Designing an antibody against a Clostridium DUF2190 family protein

A glutamate sits between two phenylalanines on one strand of this DUF2190 family protein from Clostridium, placing a negative charge amid hydrophobic side chains. Our binder, an antibody Fv, lays its third heavy-chain loop, CDR-H3, along that strand. Every structure and outcome here is a computed prediction, and none has been measured in the lab.

Target sequence: MVNFIQKGDIIDFFNSTGKDILYGQVVVMGNHIGIAAENITQGKNGGLRTNGVFEFTGVKADTISIGDNLYYDPDKDAVTNNKGSLTVVAGFAISSKEAEKDGTILVKLFNSLSA

Starting design: VH: QVQLVQSGAEVKKPGSSVKVSCKASGGSSDILTVGWVRQAPGQGLEWVGSVIFPIGTTNYARKFQGRVTITADKSSNIAYMELTSLRFEDTAVYYCARGRRPREGRALPPSYHGLDVWGQGTTVTVSS VL: QSALTQPPSASGSPGQSVTISCTGTYNDIDYRWVFSWYQQHAGKVPKLMIFEDSERPSGVPDRFSGSKSGNTASLTVSGLQAEDEADYYCSSYDDSDDVLVFGGGTKLTVL

Predicted complex (target, then binder):
């Protein structure tokens, strides 16, 4: 028997990272991300969004086209269409970005069964 | 650095329509969310809806669904708000405003995180 | 009716602190309020004072502070000055209705 608990668009997250998490901060959970839906003090619970469209920083070097799969690079705090050794999935692009420009990209978050 | 410049005041009759423009200039990003907020004389601020450049996605407050159309012209960076079947109660100043851009390291919904740049307002007067 | 409720007025004397509240209609595990605050002087366009519950835009003095507890936001204006006399509006995306909303506004009077 399974029970419905909640819609899951926002999940409860215990902040044990050692630092306060701020609204909009990208939080890595294994191979997935959540976006802080509120400020989350160290040692407290708070909500992470797991669905929706978000404006992310794109990796400067990348040319990103609509529909590209996007991976989160925690060292750059940015999304890239160049997987390389990255294991953290963000979603797919619904806007475009030219290479060699600082810029943002609209990302539809999704979960993947593979990293 | 983004500036929002709106079209001039309008005087309209009940039952007609109005189309207000909002030109965005300055700034370094192709992504821009333009929201529309109105304020009737002596009243508070009221959300009308928004459009996201360049993809054209819109969001309308329920009160205005069916009467409002918000569009974006990507080539000119102009957003438009058209309100139809005008009533006396639609007399207001109509503002366009920009949604805040995310800081590096943040991911934000494009429409809903604060309106940090405002147009000068467009007075729409509905009178017979 | 607005999904955000503010008191219609508030007042304080110069140098004092005043707190304006803003309460959303629900406090639910599936939804989050994220508050912004706007200051509007008579005849002027609104100005963003606080975003993301507690962040100040560049150029807003630190005597303006924001906080949130549950579904209630607070704007605190410390060291009250005559130029703080204005209308103050809270705003948030309403997750349940999928739309941005404004509170009804609070007229702040400096006595």
């Amino acid at each position: 028997m399974v029970n419905f608990i909640q819609k899951g668009d926002i999940i409860d997250f215990f902040n044990s990272t050692g630092k306060d998490i701020l609204y909009g901060q990208v939080v890595v959970m294994g191979n997935h991300i959540g976006i802080a839906a509120e400020n989350i003090t160290q040692g407290k619970n708070g909500g992470l969004r797991t669905n929706g469209v978000f404006e992310f920083t794109g990796v400067k070097a990348d040319t990103i086209s609509i529909g590209d799969n996007l991976y989160y690079d925690p060292d750059k705090d940015a999304v890239t269409n160049n997987k390389g050794s990255l294991t953290v999935v963000a979603g797919f692009a619904i806007s475009s970005k030219e290479a060699e420009k600082d810029g943002t990209i609209l990302v539809k978050l999704f979960n993947s069964l593979s990293a | 650095q983004v500036q929002l410049v709106q079209s001039g005041a309008e005087v309209k009759k009940p039952g007609s329509s109005v189309k207000v423009s909002c030109k965005a200039s300055g700034g370094s990003s192709d992504i821009l969310t333009v929201g529309w907020v109105r304020q009737a004389p002596g009243q508070g601020l009221e959300w009308v809806g928004s459009v996201i450049f360049p993809i054209g996605t819109t969001n309308y407050a329920r009160k205005f669904q069916g009467r409002v159309t918000i569009t974006a012209d990507k080539s000119s960076n102009i957003a438009y708000m058209e309100l139809t079947s005008l009533r006396f109660e639609d007399t207001a100043v109509y503002y366009c405003a920009r949604g805040r851009r995310p800081r590096e390291g943040r991911a934000l919904p494009p429409s809903y995180h604060g309106l940090d740049v405002w147009g000068q307002g467009t007075t729409v007067t509905v009178s017979s | 009716q607005s999904a955000l409720t503010q008191p219609p007025s508030a007042s304080g004397s110069p140098g004092q602190s005043v707190t304006i509240s803003c309460t959303g209609t629900y406090n639910d595990i599936d939804y989050r309020w994220v508050f912004s605050w706007y200051q509007q002087h008579a005849g002027k366009v609104p100005k963003l004072m606080i975003f993301e519950d507690s962040e100040r835009p560049s150029g807003v003095p630190d005597r303006f502070s924001g906080s949130k507890s549950g579904n209630t936001a607070s704007l605190t204006v410390s060291g009250l000055q005559a130029e703080d006399e204005a209308d103050y509006y809270c705003s948030s995306y309403d997750d349940s209705d999928d739309v941005l909303v404004f509170g009804g506004g609070t007229k702040l009077t400096v006595l």

Numbering runs sequentially along each chain and follows no antibody scheme. At the start, heavy-chain A107 and L108 form backbone hydrogen bonds with target G24 and E55, the glutamate in question. Light-chain R32 and D95 form salt bridges with target E38 and R49. Each candidate is built on the best design so far, called the working design, and compared with it.

1. Light-chain I29L + V34R ranks far lower. No reliable binding pose emerges. Light-chain I29 only grazes target Q6 and I10, while light-chain V34 rests against target Y23. A long, charged arginine may fit poorly where a compact valine meets an aromatic ring, though the two substitutions cannot be judged separately.

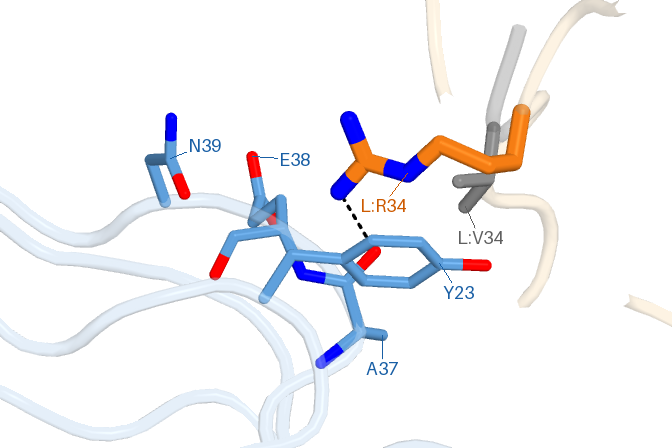
Light-chain V34R near target Y23, A37, E38 and N39, with the old side chain in gray, the new one in orange and target residues in blue. The close-ups each come from a single predicted structure, whose polar contacts are dashed; some don't hold up in repeat predictions, and the text doesn't count them.

2. With heavy-chain L108G + G114N and light-chain I29V + R32Q, predicted affinity falls steeply. The complex is too uncertain to show new contacts. Glycine removes the heavy-chain leucine that leans on target Y23, and neutral glutamine cannot keep the light-chain salt bridge to target E38. Both are plausible costs, whereas heavy-chain G114 and light-chain I29 have little or no contact to lose.

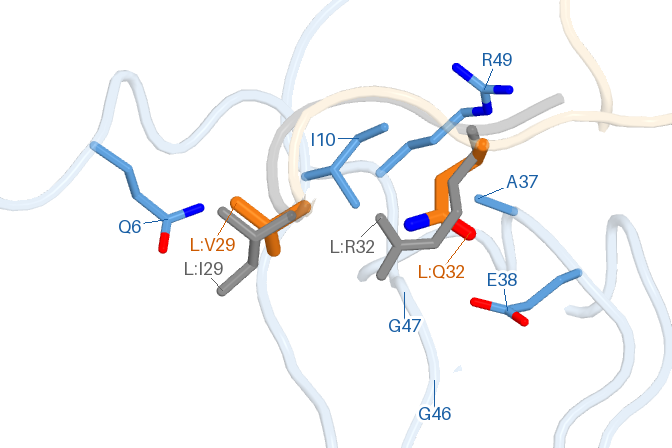
Light-chain R32Q and I29V beside target Q6, I10, A37 and E38.

3. Heavy-chain A107G + L108N is a much poorer predicted binder. Its placement on the target is unresolved. Besides their backbone hydrogen bonds, the original residues offer hydrophobic contacts: the alanine with target I35 and F56, the leucine with target Y23. Glycine and asparagine supply less nonpolar surface, and glycine may also loosen the loop.

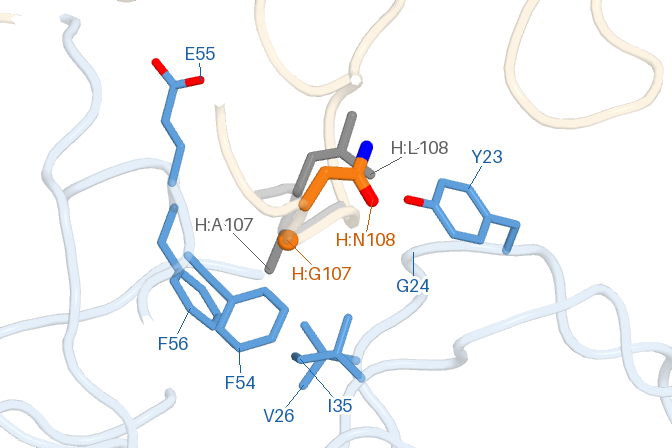
Heavy-chain A107G and L108N with target Y23, G24, I35, E55 and F56.

4. Heavy-chain P102Y + A107R brings a large predicted loss. Again there is no dependable pose. The proline lies against target E55 and restricts the loop's backbone, a constraint tyrosine lacks. Arginine, meanwhile, puts bulk and charge where a methyl group meets target I35 and F56, so crowding is a reasonable suspect.

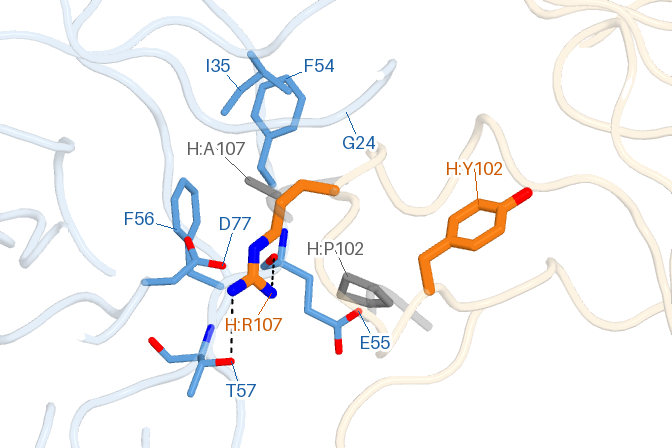
Heavy-chain A107R and P102Y near target I35, E55, F56 and T57.

5. Heavy-chain G105Y + light-chain I29V ranks lower. The tyrosine settles against target T57, where glycine only skims the surface around target V26, T57 and D77, and the valine now meets target Q6. These firmer contacts do not explain the loss. Perhaps the loop needs a backbone shape that glycine adopts more easily.

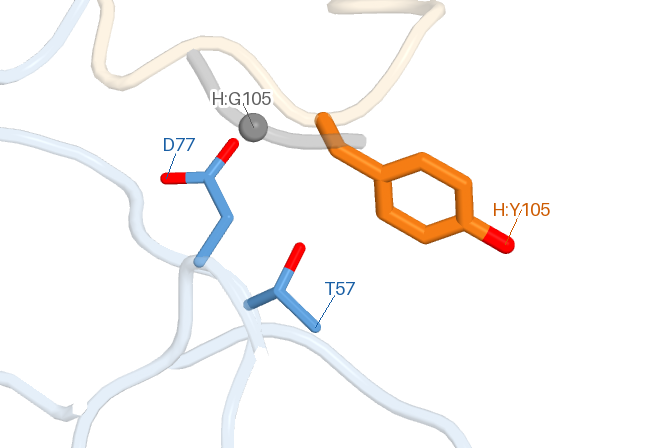
Heavy-chain G105Y next to target T57 and D77.

6. Heavy-chain I31P + P110Y is computed to be unfavorable. The new proline keeps target L106 and reaches S95, but gives up the isoleucine's contacts with target E55 and T104. The tyrosine retains target L106 and adds side-chain contact and a backbone hydrogen bond with target V53. Elsewhere, heavy-chain P54 and P102 gain contacts, while heavy-chain I55 loses target L106 and heavy-chain L108 loses target Y23. The rearrangement apparently costs more than it returns.

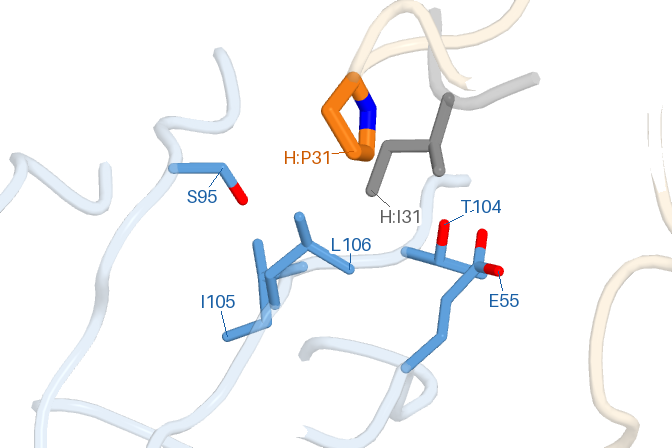
Heavy-chain I31P among target E55, S95, T104 and L106.

7. Heavy-chain L32K + E104P with light-chain R32Y + D95E is a better predicted binder and becomes the working design. Unlike the leucine, which has no steady contact, the lysine lies along target E55 and L106 and hydrogen-bonds to target T104. The proline stays at the fringe and may stiffen CDR-H3. On the light chain, tyrosine keeps the contacts with target I10, A37 and E38, trading a salt bridge for a hydrogen bond, and glutamate preserves the bridge to target R49. Heavy-chain D30 gains a hydrogen bond to the target T104 backbone, while heavy-chain I31 and I55 shed contacts. All four substitutions carry forward, and none can claim the gain alone.

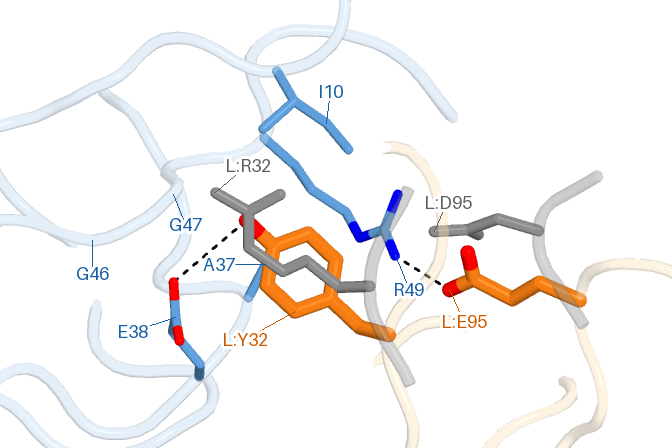
Light-chain R32Y and D95E with target I10, A37, E38 and R49.

8. Heavy-chain D30L + light-chain E95W sends predicted affinity sharply down. No trustworthy pose remains. Leucine's side chain cannot hydrogen-bond to the target T104 backbone as aspartate's can, and tryptophan has no negative charge to offer target R49. Losing either polar contact, or both, could account for the drop.

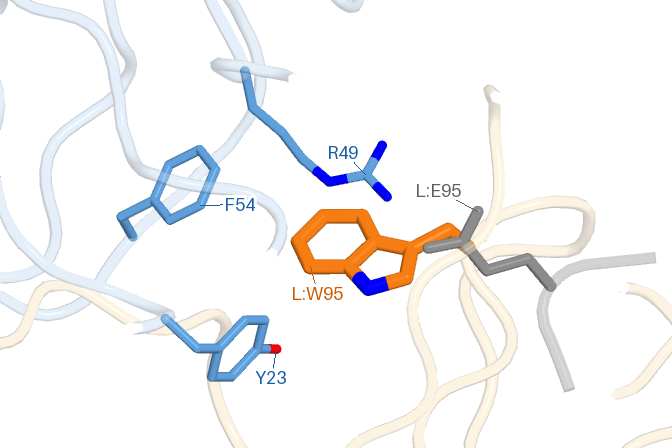
Light-chain E95W near target Y23, R49 and F54.

9. Heavy-chain G105M with light-chain Y32V + D53I + E95D ranks far below the working design. The binding arrangement becomes uncertain. Heavy-chain G105 now makes backbone hydrogen bonds with target V26 and D77, a close approach that methionine may obstruct. Valine probably covers less of target I10, A37 and E38 than tyrosine does. The other changes seem less suspect: light-chain D53 has no steady contact, and light-chain D95 already pairs with target R49 in the starting design.

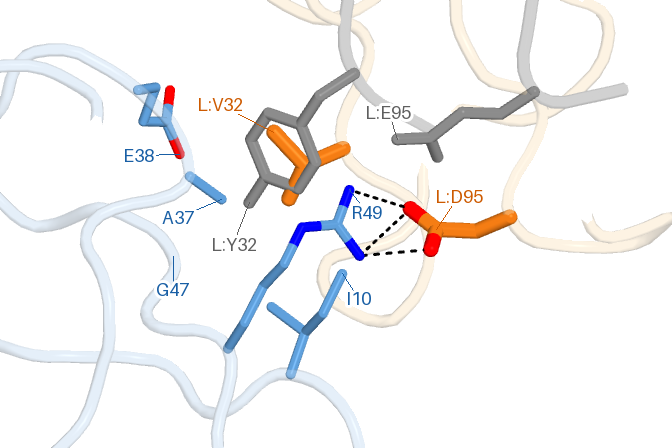
Light-chain Y32V and E95D facing target I10, A37, E38 and R49.

10. Heavy-chain R101K + L108R gives a predicted gain, and both substitutions enter the working design. Just before this change, heavy-chain L108 holds the target only through its backbone hydrogen bond to E55. Arginine keeps that bond, restores contact with target Y23 and adds a salt bridge to target E55. Its long stem and charged tip seem well suited to a ring beside an acid. The lysine may help too, resting on target T104 where heavy-chain R101 makes only glancing contact. Heavy-chain P102 loses its contact with target F56.

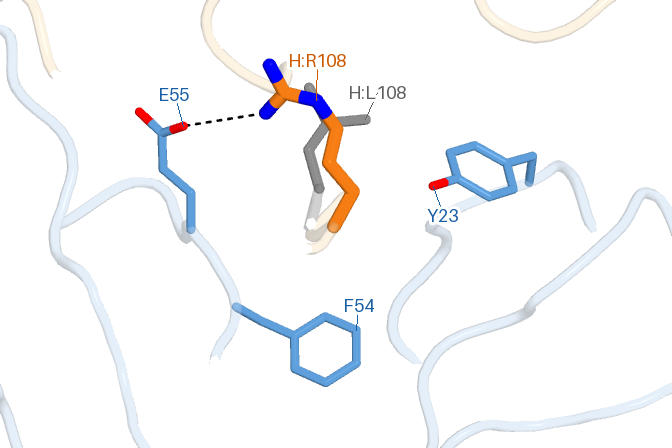
Heavy-chain L108R with target Y23, F54 and E55.

11. Heavy-chain G105Y + R108F with light-chain E95H + D98Y is computed to be strongly unfavorable. It yields no convincing pose. Phenylalanine cannot form a salt bridge with target E55, and histidine is a poor stand-in for the acid facing target R49. Tyrosine also replaces the heavy-chain glycine, as in candidate 5. Light-chain D98 has no steady contact, but the other three changes all offer plausible explanations.

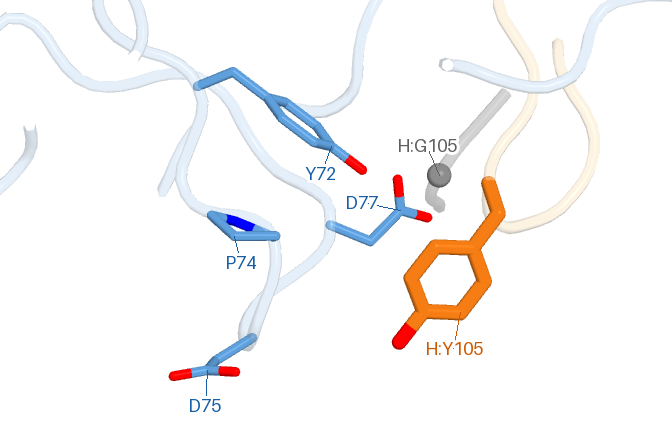
Heavy-chain G105Y near target Y72, P74, D75 and D77.

12. For heavy-chain K32H + I55D + S111G and light-chain E55S, the predicted loss is large. The binder's position is poorly defined. Heavy-chain K32 has the clearest role of the four, lying on target E55 and hydrogen-bonding to the target T104 backbone, and histidine may be too short to do the same. Heavy-chain I55 and light-chain E55 only brush the target, and heavy-chain S111 makes no steady contact.

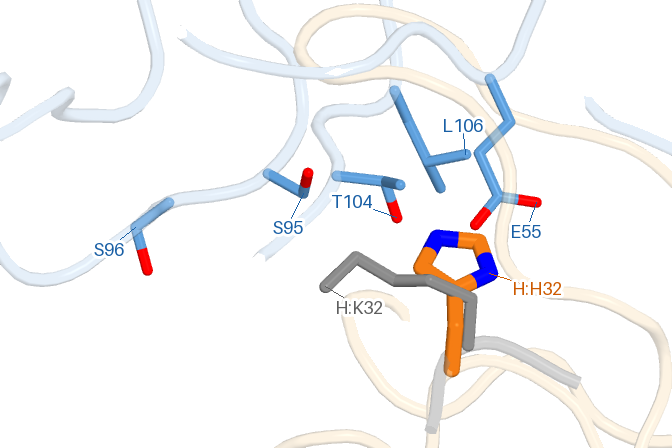
Heavy-chain K32H, with the variant laid onto the earlier design's pose, near target E55, S95, T104 and L106.

13. Heavy-chain P102H + P104R with light-chain Y32N + E55S is a far poorer predicted binder. Its contacts cannot be read with confidence. CDR-H3 loses two prolines that may help hold its shape, including heavy-chain P102, which sits against target E55 and T104. Asparagine also offers less surface than light-chain Y32 to target I10, A37 and E38.

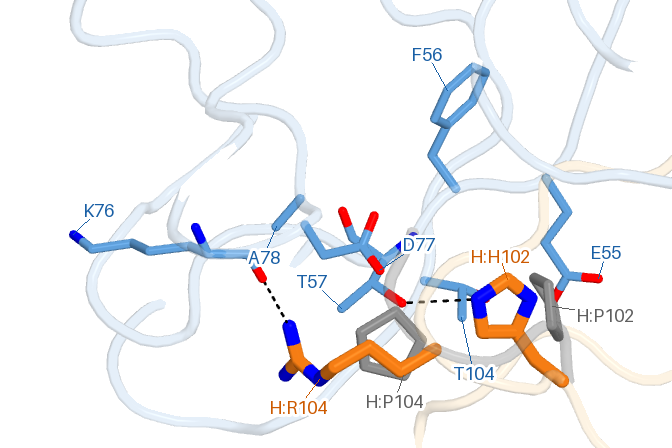
Heavy-chain P102H and P104R near target E55, T57, D77 and T104.

14. Predicted affinity falls a long way with heavy-chain P104A + Y112S. The contacts hardly explain it. Alanine grazes target T57 and D77 just as proline does, and serine keeps a faint touch on target Y23 while losing an equally faint one on R49. The proline, the tyrosine or both may matter mainly by supporting the loop's shape.

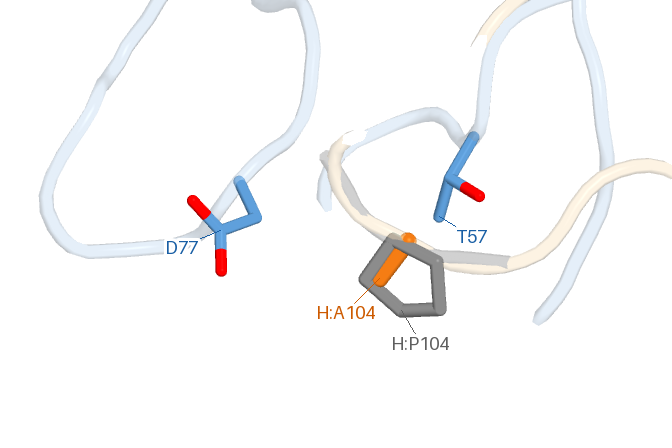
Heavy-chain P104A beside target T57 and D77.

15. Heavy-chain T57Y + T58K + G105R + R108L ranks much lower. No credible pose is found. Neither threonine has a steady target contact. Returning to leucine forfeits the salt bridge to target E55, although earlier designs dock with leucine there. Arginine in place of glycine may add to the damage by disturbing the backbone pairing with target V26 and D77.

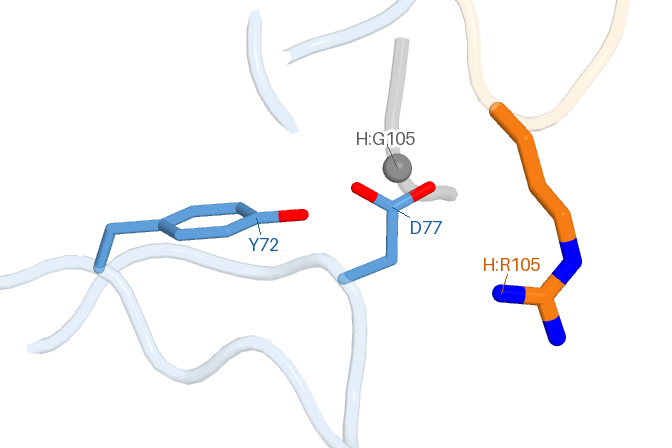
Heavy-chain G105R near target Y72 and D77.

16. Heavy-chain S111T + light-chain D98M leaves predicted affinity about the same. Neither position makes steady contact with the target before or after, which fits the neutral result. The working design stays as it is.

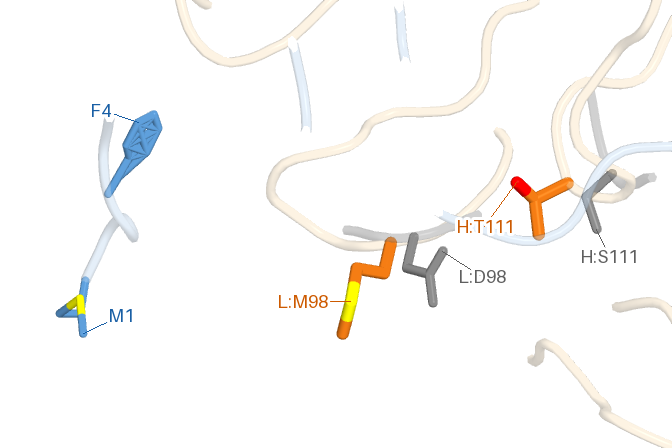
Light-chain D98M and heavy-chain S111T, drawn with target M1 and F4.

17. Heavy-chain K32H + P104N produces a large predicted loss. Histidine makes no steady contact, so the lysine's hold on target E55 and T104 disappears, along with the hydrogen bond from heavy-chain D30 to the target T104 backbone. Asparagine gains a hydrogen bond to target T57, and heavy-chain I31 and I55 regain target L106, but these apparently do not compensate. Losing the proline may contribute as well.

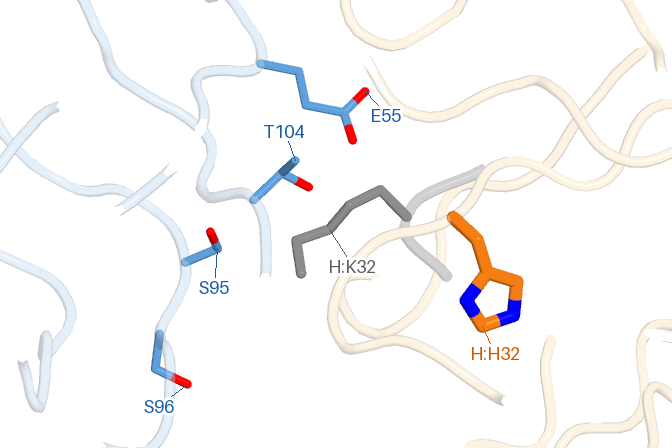
Heavy-chain K32H near target E55, S95, S96 and T104.

The best design overall is candidate 10, which carries heavy-chain L32K + R101K + E104P + L108R and light-chain R32Y + D95E. It ranks far higher than the start, and its interface is predicted with confidence.

Final design: VH: QVQLVQSGAEVKKPGSSVKVSCKASGGSSDIKTVGWVRQAPGQGLEWVGSVIFPIGTTNYARKFQGRVTITADKSSNIAYMELTSLRFEDTAVYYCARGRKPRPGRARPPSYHGLDVWGQGTTVTVSS VL: QSALTQPPSASGSPGQSVTISCTGTYNDIDYYWVFSWYQQHAGKVPKLMIFEDSERPSGVPDRFSGSKSGNTASLTVSGLQAEDEADYYCSSYDESDDVLVFGGGTKLTVL

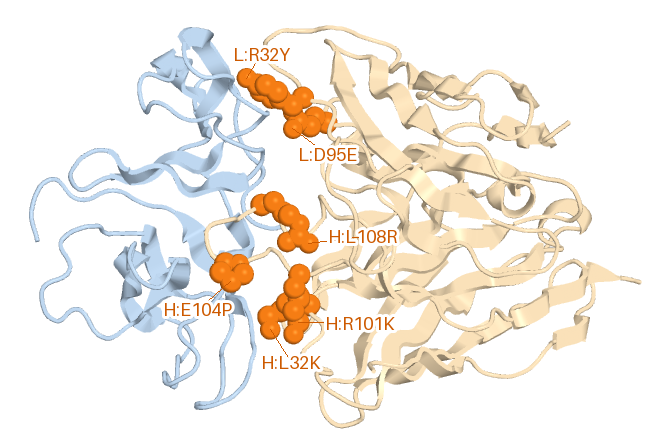
The whole final complex, with the target in pale blue, the binder in pale orange and side chains that differ from the start as orange spheres.

What does this target want from a binder? Because every candidate changes several residues, preferences at single positions are inferences. The predictions favor a CDR-H3 that pairs backbone to backbone with the target: heavy-chain G105 with target V26 and D77, heavy-chain A107 with target G24, and heavy-chain R108 with target E55. They favor keeping the glycine, and keeping the small alanine against target I35, F54 and F56. Between these two, heavy-chain R106 lies along target L22, G24 and Q25. Heavy-chain prolines 102, 109 and 110 supply nonpolar contacts, while heavy-chain P104 probably supplies shape.

Around that core, the predictions favor long, positive side chains at heavy-chain 32 and 108 near target E55, with heavy-chain D30, K32 and K101 gathered around target T104. On the light chain, they favor an acid at 95 for target R49, a large side chain such as tyrosine at 32 for target I10, A37 and E38, and the compact valine at 34 against target Y23.

The predictions argue against adding bulk at heavy-chain 105 or 107, replacing heavy-chain K32 with histidine, or removing the charge at heavy-chain 108 or light-chain 95. They also favor leaving heavy-chain P104 and Y112 in place, even though both touch the target only lightly.